The target is a thioesterase domain-containing protein from Sutterellaceae.

Target sequence: MHSVFSKPFTIHFSDCDSTGLVFHPHFFRWAVDTEEAFFREILGEKIFGPGVTDQIYAPMAGIQAEFSAPLRAGDKVEFRLWIEQLGWSSIRWAFEIMKDDSPAVKIAETLVFTQLQPDGTFKAMEITENYRRKMAPYVKDDDEPGLRFRS

Starting minibinder sequence: GRKRRLIMIVLYNYPISEEKAIAFGKELARMLKEFGGKPISAFELKRRKDGTLVLEIYQDDPDAEDEEPFDPDAEPIYIIDENGNVIPVEN

A model of the two together, with the target as the first chain:
Amino acid sequence: MHSVFSKPFTIHFSDCDSTGLVFHPHFFRWAVDTEEAFFREILGEKIFGPGVTDQIYAPMAGIQAEFSAPLRAGDKVEFRLWIEQLGWSSIRWAFEIMKDDSPAVKIAETLVFTQLQPDGTFKAMEITENYRRKMAPYVKDDDEPGLRFRS
Amino acid sequence: GRKRRLIMIVLYNYPISEEKAIAFGKELARMLKEFGGKPISAFELKRRKDGTLVLEIYQDDPDAEDEEPFDPDAEPIYIIDENGNVIPVEN
Repeated sequence: MHSVFSKPFTIHFSDCDSTGLVFHPHFFRWAVDTEEAFFREILGEKIFGPGVTDQIYAPMAGIQAEFSAPLRAGDKVEFRLWIEQLGWSSIRWAFEIMKDDSPAVKIAETLVFTQLQPDGTFKAMEITENYRRKMAPYVKDDDEPGLRFRS
Repeated sequence: GRKRRLIMIVLYNYPISEEKAIAFGKELARMLKEFGGKPISAFELKRRKDGTLVLEIYQDDPDAEDEEPFDPDAEPIYIIDENGNVIPVEN
């Protein structure tokens, strides 16, 4: 049984189109926001950007999403984040938006940690032992079915 | 030949209009470009056998061999090209 990083959220009118439904690209922004909160709160890491030491980046390598129910302005939801798989340089995140104890949105996202080199290129880098230890409680067991999408 | 990698799959498990799915695909293209990835080569809006929509997003990647669709039985409806043009399939 793994831990889940969880944040309550209320959907704002500014997140929605003229029909009151969430504009779907915001789901990906919220996944990234939740990942940044995890880095900050669990790993103790400041947000990536200019002036951050070591020039460490985590570009996205792939995303799979399933939208199962519409979300509307005023909905009270729960953002849930955990790790499906932790590799040498990569994290496969699982993100869900829960409404009424049911996932309305499921996103699986793979990030690859990279470091900017002095010559301007990016090179995959090993996730440190310190990070692995802090992330380990949130990693799904290999024998669990994981985040599932309709095929 | 040109290589492309399937980088994003969006499954809709409830009714959504093709117009909304297209508008969503266009905005996703803009966002993915802003995140500094390799160029997006195509967005393909498809209809699955059960009538639901799926959006498949491809990126040019000369180092990849990932050209298989997520759902090979899904029928393509529209292609959204790198300039945002919406092209009906078989029209």

All structures and binding effects described here are predicted by computation, and none is measured in a laboratory.

How does the binder mutant Y14W+F24K+R48K compare with the starting design, our first reference? Loop residue Y14 hydrogen-bonds to target H24 and lies against F67 through P70. Helix residue F24 packs on target H24, P25, F28 and F67, and strand residue R48 contacts target S151 near R150.

Result: The modelled interaction gets much weaker, and no reliable pose emerges. A larger ring at 14 or a positive charge beside the target's aromatic residues could be responsible, but the substitutions cannot be judged separately.

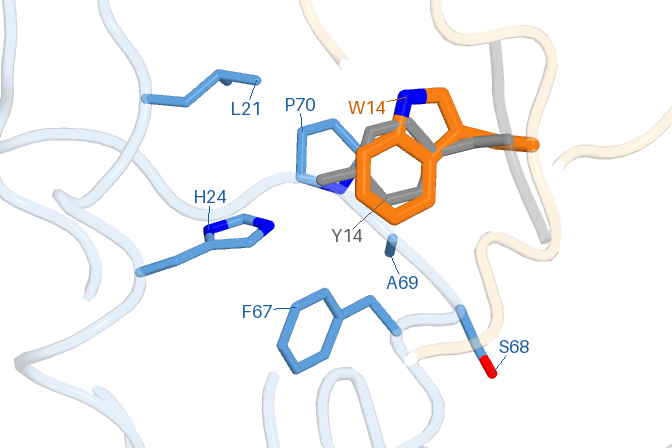
Y14W is shown with the old side chain in gray, the new one in orange, and target L21, H24 and F67 through P70 in blue. In every panel, a dashed line is a polar contact in that particular model; the text follows the consensus of the predictions, so the two can differ.

What does K20F do? In the binder's first helix, K20 forms a salt bridge with target D17 and a hydrogen bond with T19.

Result: Computed binding goes down sharply, leaving the binder's placement uncertain. A bulky, rigid ring probably fits poorly against this partly polar target loop.

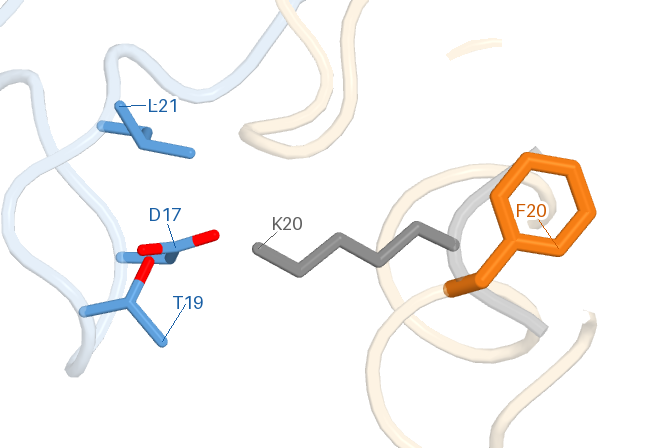
K20F is laid onto the reference's pose beside target D17, T19 and L21.

What follows from V10R+N13A+I16L? V10, on the binder's first strand, packs on target F67. In the next loop, N13 hydrogen-bonds to target E66, R150 and the F67 backbone, while I16 only grazes target H24.

Result: The calculation strongly disfavors this mutant and finds no dependable pose. Arginine may bring a charge into a nonpolar contact, and alanine cannot make side-chain hydrogen bonds, though neither effect is isolated.

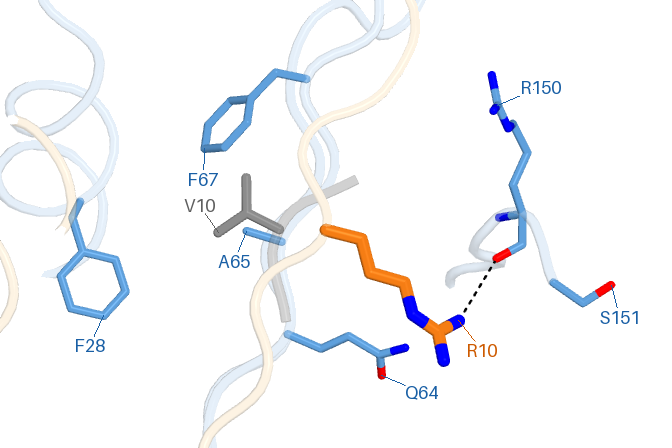
V10R is shown with target F28, Q64, A65, F67, R150 and S151.

How does L11N+Y12I+F35Y fare? Strand residue L11 pairs with the backbone of target A65 and F67 and packs on E66. Y12 hydrogen-bonds to target H24 and rests on H24 and F67. Helix residue F35 has no lasting target contact.

Result: The combination is predicted to improve binding and becomes the reference. N11 retains the contacts of leucine, I12 touches only target F67, and Y35 still makes no consistent contact. Binder I16 now packs on target H24, while N13 loses some packing and R48 loses its bond to target S151. A smaller residue at 12 may let the neighboring loop settle, but no single substitution can be credited.

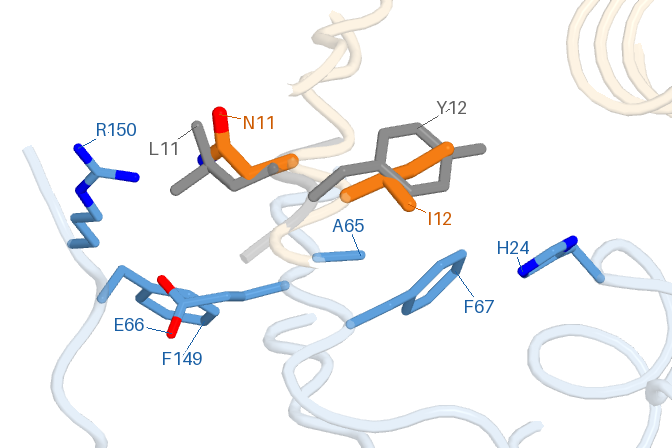
L11N and Y12I are shown with target H24, A65, E66, F67, F149 and R150.

What is the effect of L28F? Binder L28 extends from the first helix to pack on target F28.

Result: Computed binding goes down. The new ring still meets target F28, and binder N13 regains contact with target E66, but I16 leaves target H24. The ring may shift the helix, although the contacts offer no clear explanation.

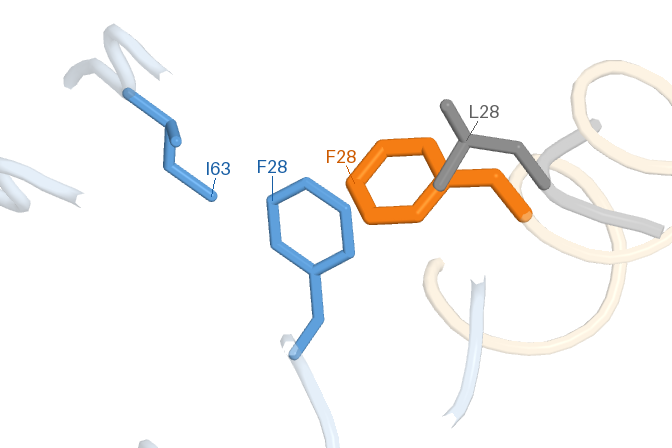
L28F is shown with target F28 and I63.

What happens with K20V? The reference's lysine still has its salt bridge to target D17 and hydrogen bond to T19.

Result: Predicted binding stays about the same, and the reference is kept. Valine merely brushes target D17, T19 and H24, and binder I16 loses its packing on H24. The salt bridge thus seems dispensable here, suggesting that phenylalanine's trouble in the starting design comes from its shape more than from the missing charge.

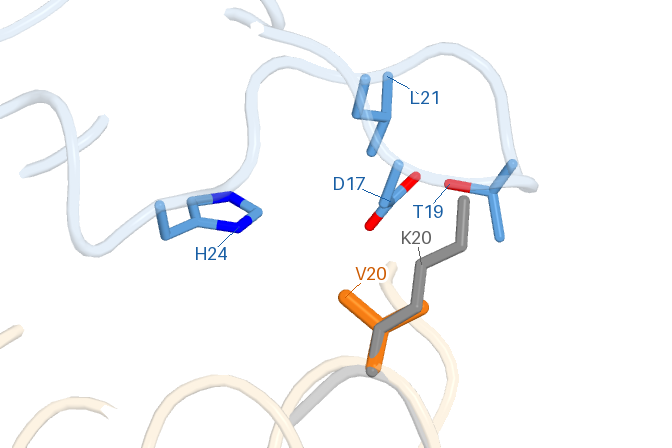
K20V is shown with target D17, T19, L21 and H24.

And what of K20R, at the same binder position facing target D17 and T19?

Result: The calculation has no real preference, so lysine stays. Arginine preserves both polar interactions and packs on target T19 and L21, while binder M31 loses contact with target P25. Unlike a ring, a long flexible chain can presumably adapt to this loop.

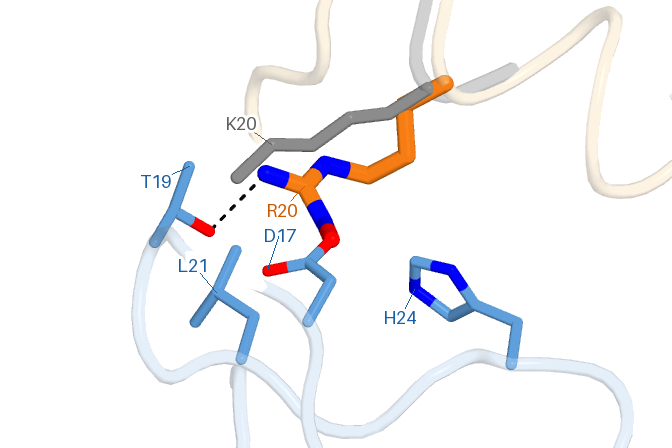
K20R is shown with target D17, T19, L21 and H24.

How does V10P+F24M+T52I compare? Binder V10 packs on target A65 and F67, and F24 on target H24, P25, F28 and F67. T52, on the third strand, scarcely reaches target R150.

Result: This mutant is predicted to impair binding severely, and its pose is unresolved. Proline is a plausible cause, since it lacks a backbone amide hydrogen and could distort the strand that pairs with the target. The other substitutions may also contribute.

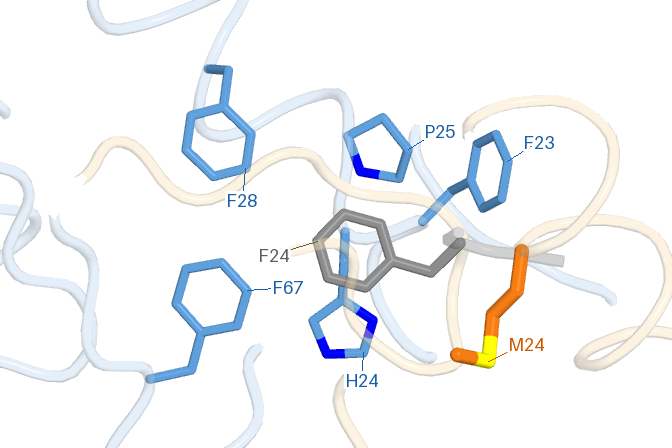
F24M is laid onto the reference's pose beside target F23, H24, P25, F28 and F67.

What does F24D do? The binder's phenylalanine sits against target H24, P25, F28 and F67.

Result: The modelled interaction gets stronger, and this mutant becomes the reference, retaining L11N+Y12I+F35Y. D24 hydrogen-bonds to target H24 and packs on F23, H24 and P25. Binder Y14 gains packing on target H24, and K20 trades its hydrogen bond to target T19 for one to the V22 backbone. A short hydrogen-bond acceptor apparently suits the histidine well enough to outweigh both the lost aromatic packing and the nearby negative charge of target D17.

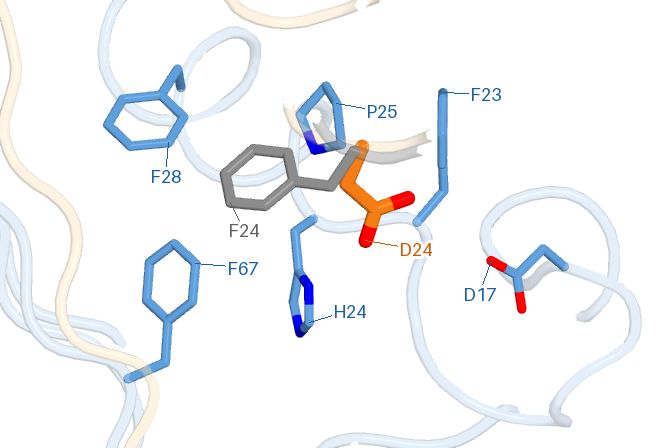
F24D is shown with target D17, F23, H24, P25, F28 and F67.

What is the effect of Y14H? Binder Y14 now both hydrogen-bonds to and packs on target H24, while covering F67 through P70.

Result: The calculation disfavors it. H14 still covers target F67 through P70 but loses H24. Binder D24 gains a bond to the target H24 backbone, while I9, M31 and Y35 lose contacts with target Q64, R29 and V32, respectively. Tyrosine's length and hydroxyl probably let it span both surfaces, which would also fit the earlier mutant containing tryptophan.

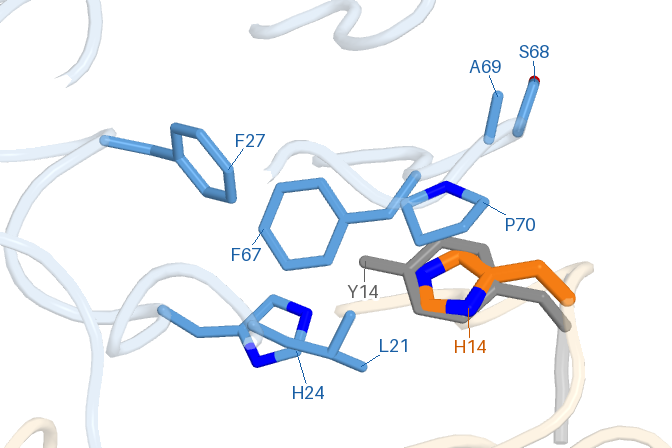
Y14H is shown with target L21, H24, F27 and F67 through P70.

How does F70L fare? This binder loop residue makes only glancing contact with target Q64.

Result: Computed binding is essentially unchanged, and F70 is retained. Leucine has no persistent target contact, as might be expected at the fringe of the interface.

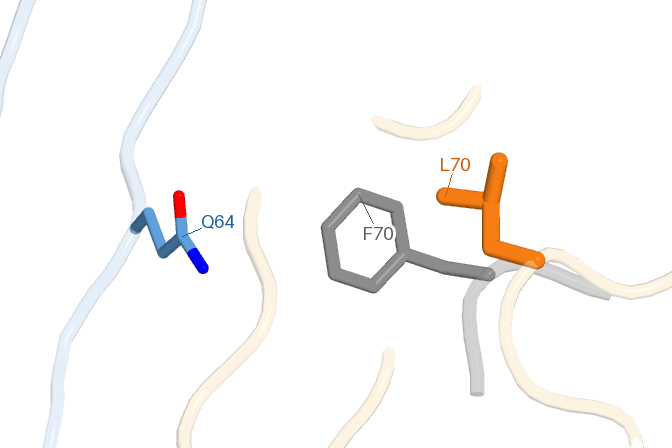
F70L is shown with target Q64.

What follows from N11A+L28V+R48Y? Binder N11 pairs with the backbone of target A65 and F67 and packs on E66. L28 now rests on target P25, and R48 lies against the similarly charged target R150.

Result: The modelled interaction gets weaker. A11 keeps the backbone pairing but loses target E66, V28 touches target P25 and F28, and Y48 makes no stable contact. Binder Y14 also loses packing on target H24, while D24 gains a bond to that residue's backbone. The lost packing may outweigh any relief of charge repulsion, but the individual effects are unknown.

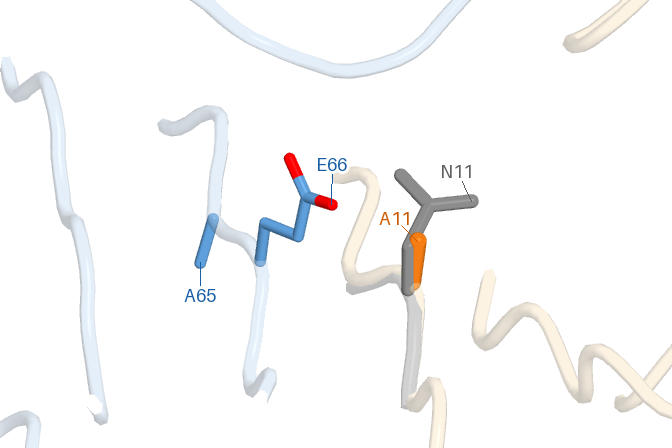
N11A is shown with target A65 and E66.

What happens with L28Y, where the binder's leucine packs on target P25?

Result: Predicted binding holds roughly level, so leucine remains. Tyrosine contacts target H24 and P25, while binder K20 loses target L21 and V22, and D24 loses target F23. These gains and losses may cancel. Phenylalanine was tested on a different reference, so the two rings cannot be compared directly.

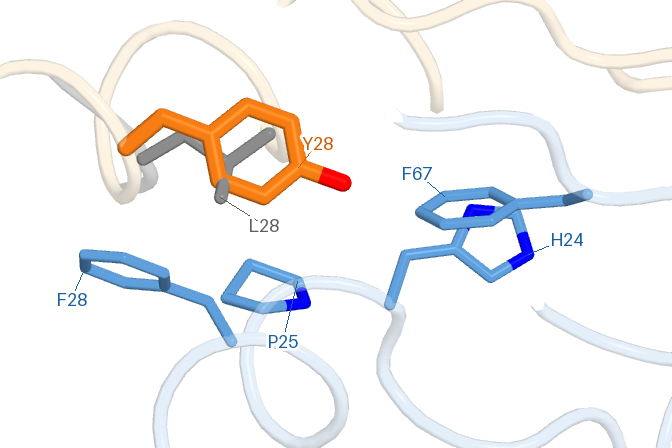
L28Y is shown with target H24, P25, F28 and F67.

How does I7K+N11Y+D24Q compare? Strand residue I7 packs on target A61 and pairs with the I63 backbone. N11 pairs with target A65 and F67 beside E66, and D24 hydrogen-bonds to target H24 while touching F23 and P25.

Result: Computed binding goes down steeply, although the strand pairing survives. K7 exchanges packing on target A61 for a bond to the M60 backbone, Y11 reaches target R150, and Q24 bonds to target H24 but loses P25. Binder N13 gains packing, whereas R5, I16 and K20 lose contacts with target A61, H24 and L21, respectively. The longer side chains may disturb the fit, but the contacts do not explain so large a drop.

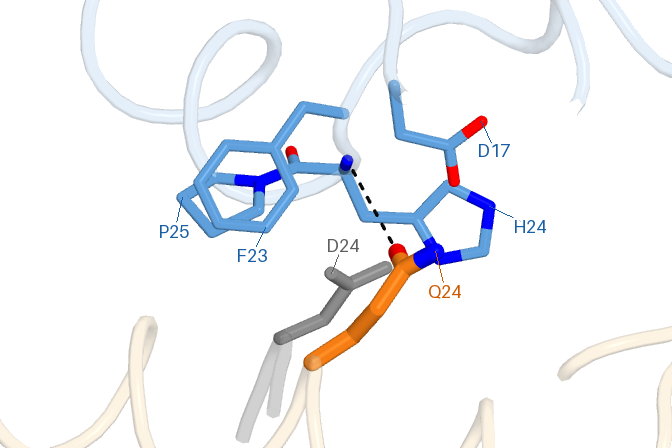
D24Q is shown with target D17, F23, H24 and P25.

What does Y35F do? In the current reference, this binder helix residue packs on target V32 and M60.

Result: The calculation rates the two about equally, and tyrosine stays. F35 has no sustained target contact, suggesting that the tyrosine's packing adds little in this setting.

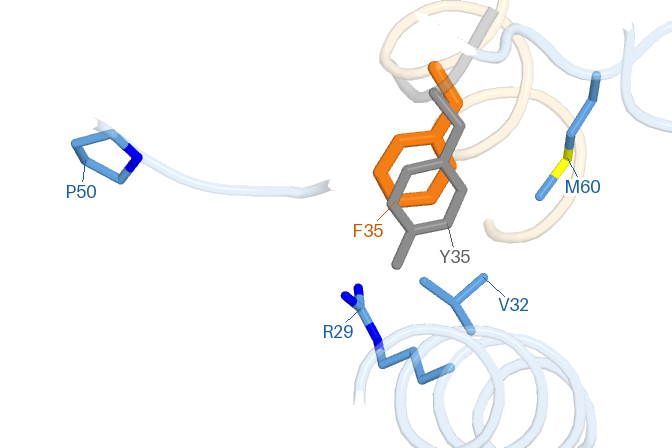
Y35F is shown with target R29, V32, P50 and M60.

The best design overall carries L11N+Y12I+F24D+F35Y. It has a confidently modelled interface and is predicted to bind much better than the starting design.

Final sequence: GRKRRLIMIVNINYPISEEKAIADGKELARMLKEYGGKPISAFELKRRKDGTLVLEIYQDDPDAEDEEPFDPDAEPIYIIDENGNVIPVEN

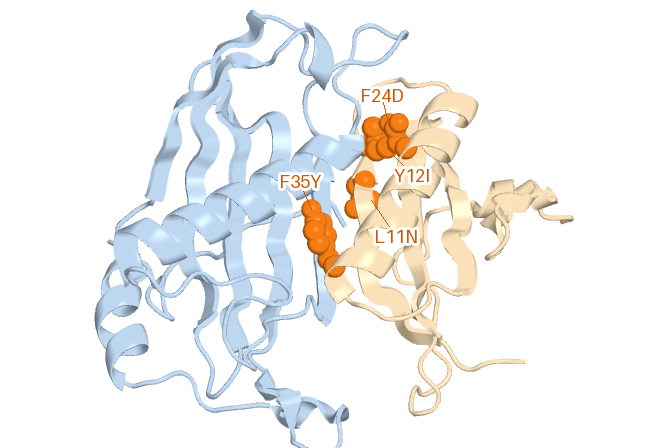
The final complex shows the target in pale blue, the binder in pale orange and the side chains that differ from the start as orange spheres.

The predictions favor a binder whose residues 7 through 13 pair backbone to backbone with target I63, A65 and F67. Nonpolar I7, M8, I9 and V10 supply packing along this strand, and N11 rests against target E66. Around target H24, the preferred arrangement is tyrosine at binder position 14, a short acceptor such as aspartate at 24, and isoleucine at 16. Binder E27, L28 and M31 cover the target helix around P25, while N13, D50 and T52 offer polar partners to target R150. Position 20 accepts lysine, arginine or valine, and the substitutions tried alone at 35 and 70 matter little.

The calculations argue against phenylalanine at binder positions 20 and 28 and histidine at 14, each in the background tested. Proline or positive charges at the strand's nonpolar positions also look risky, though that evidence comes only from combined substitutions.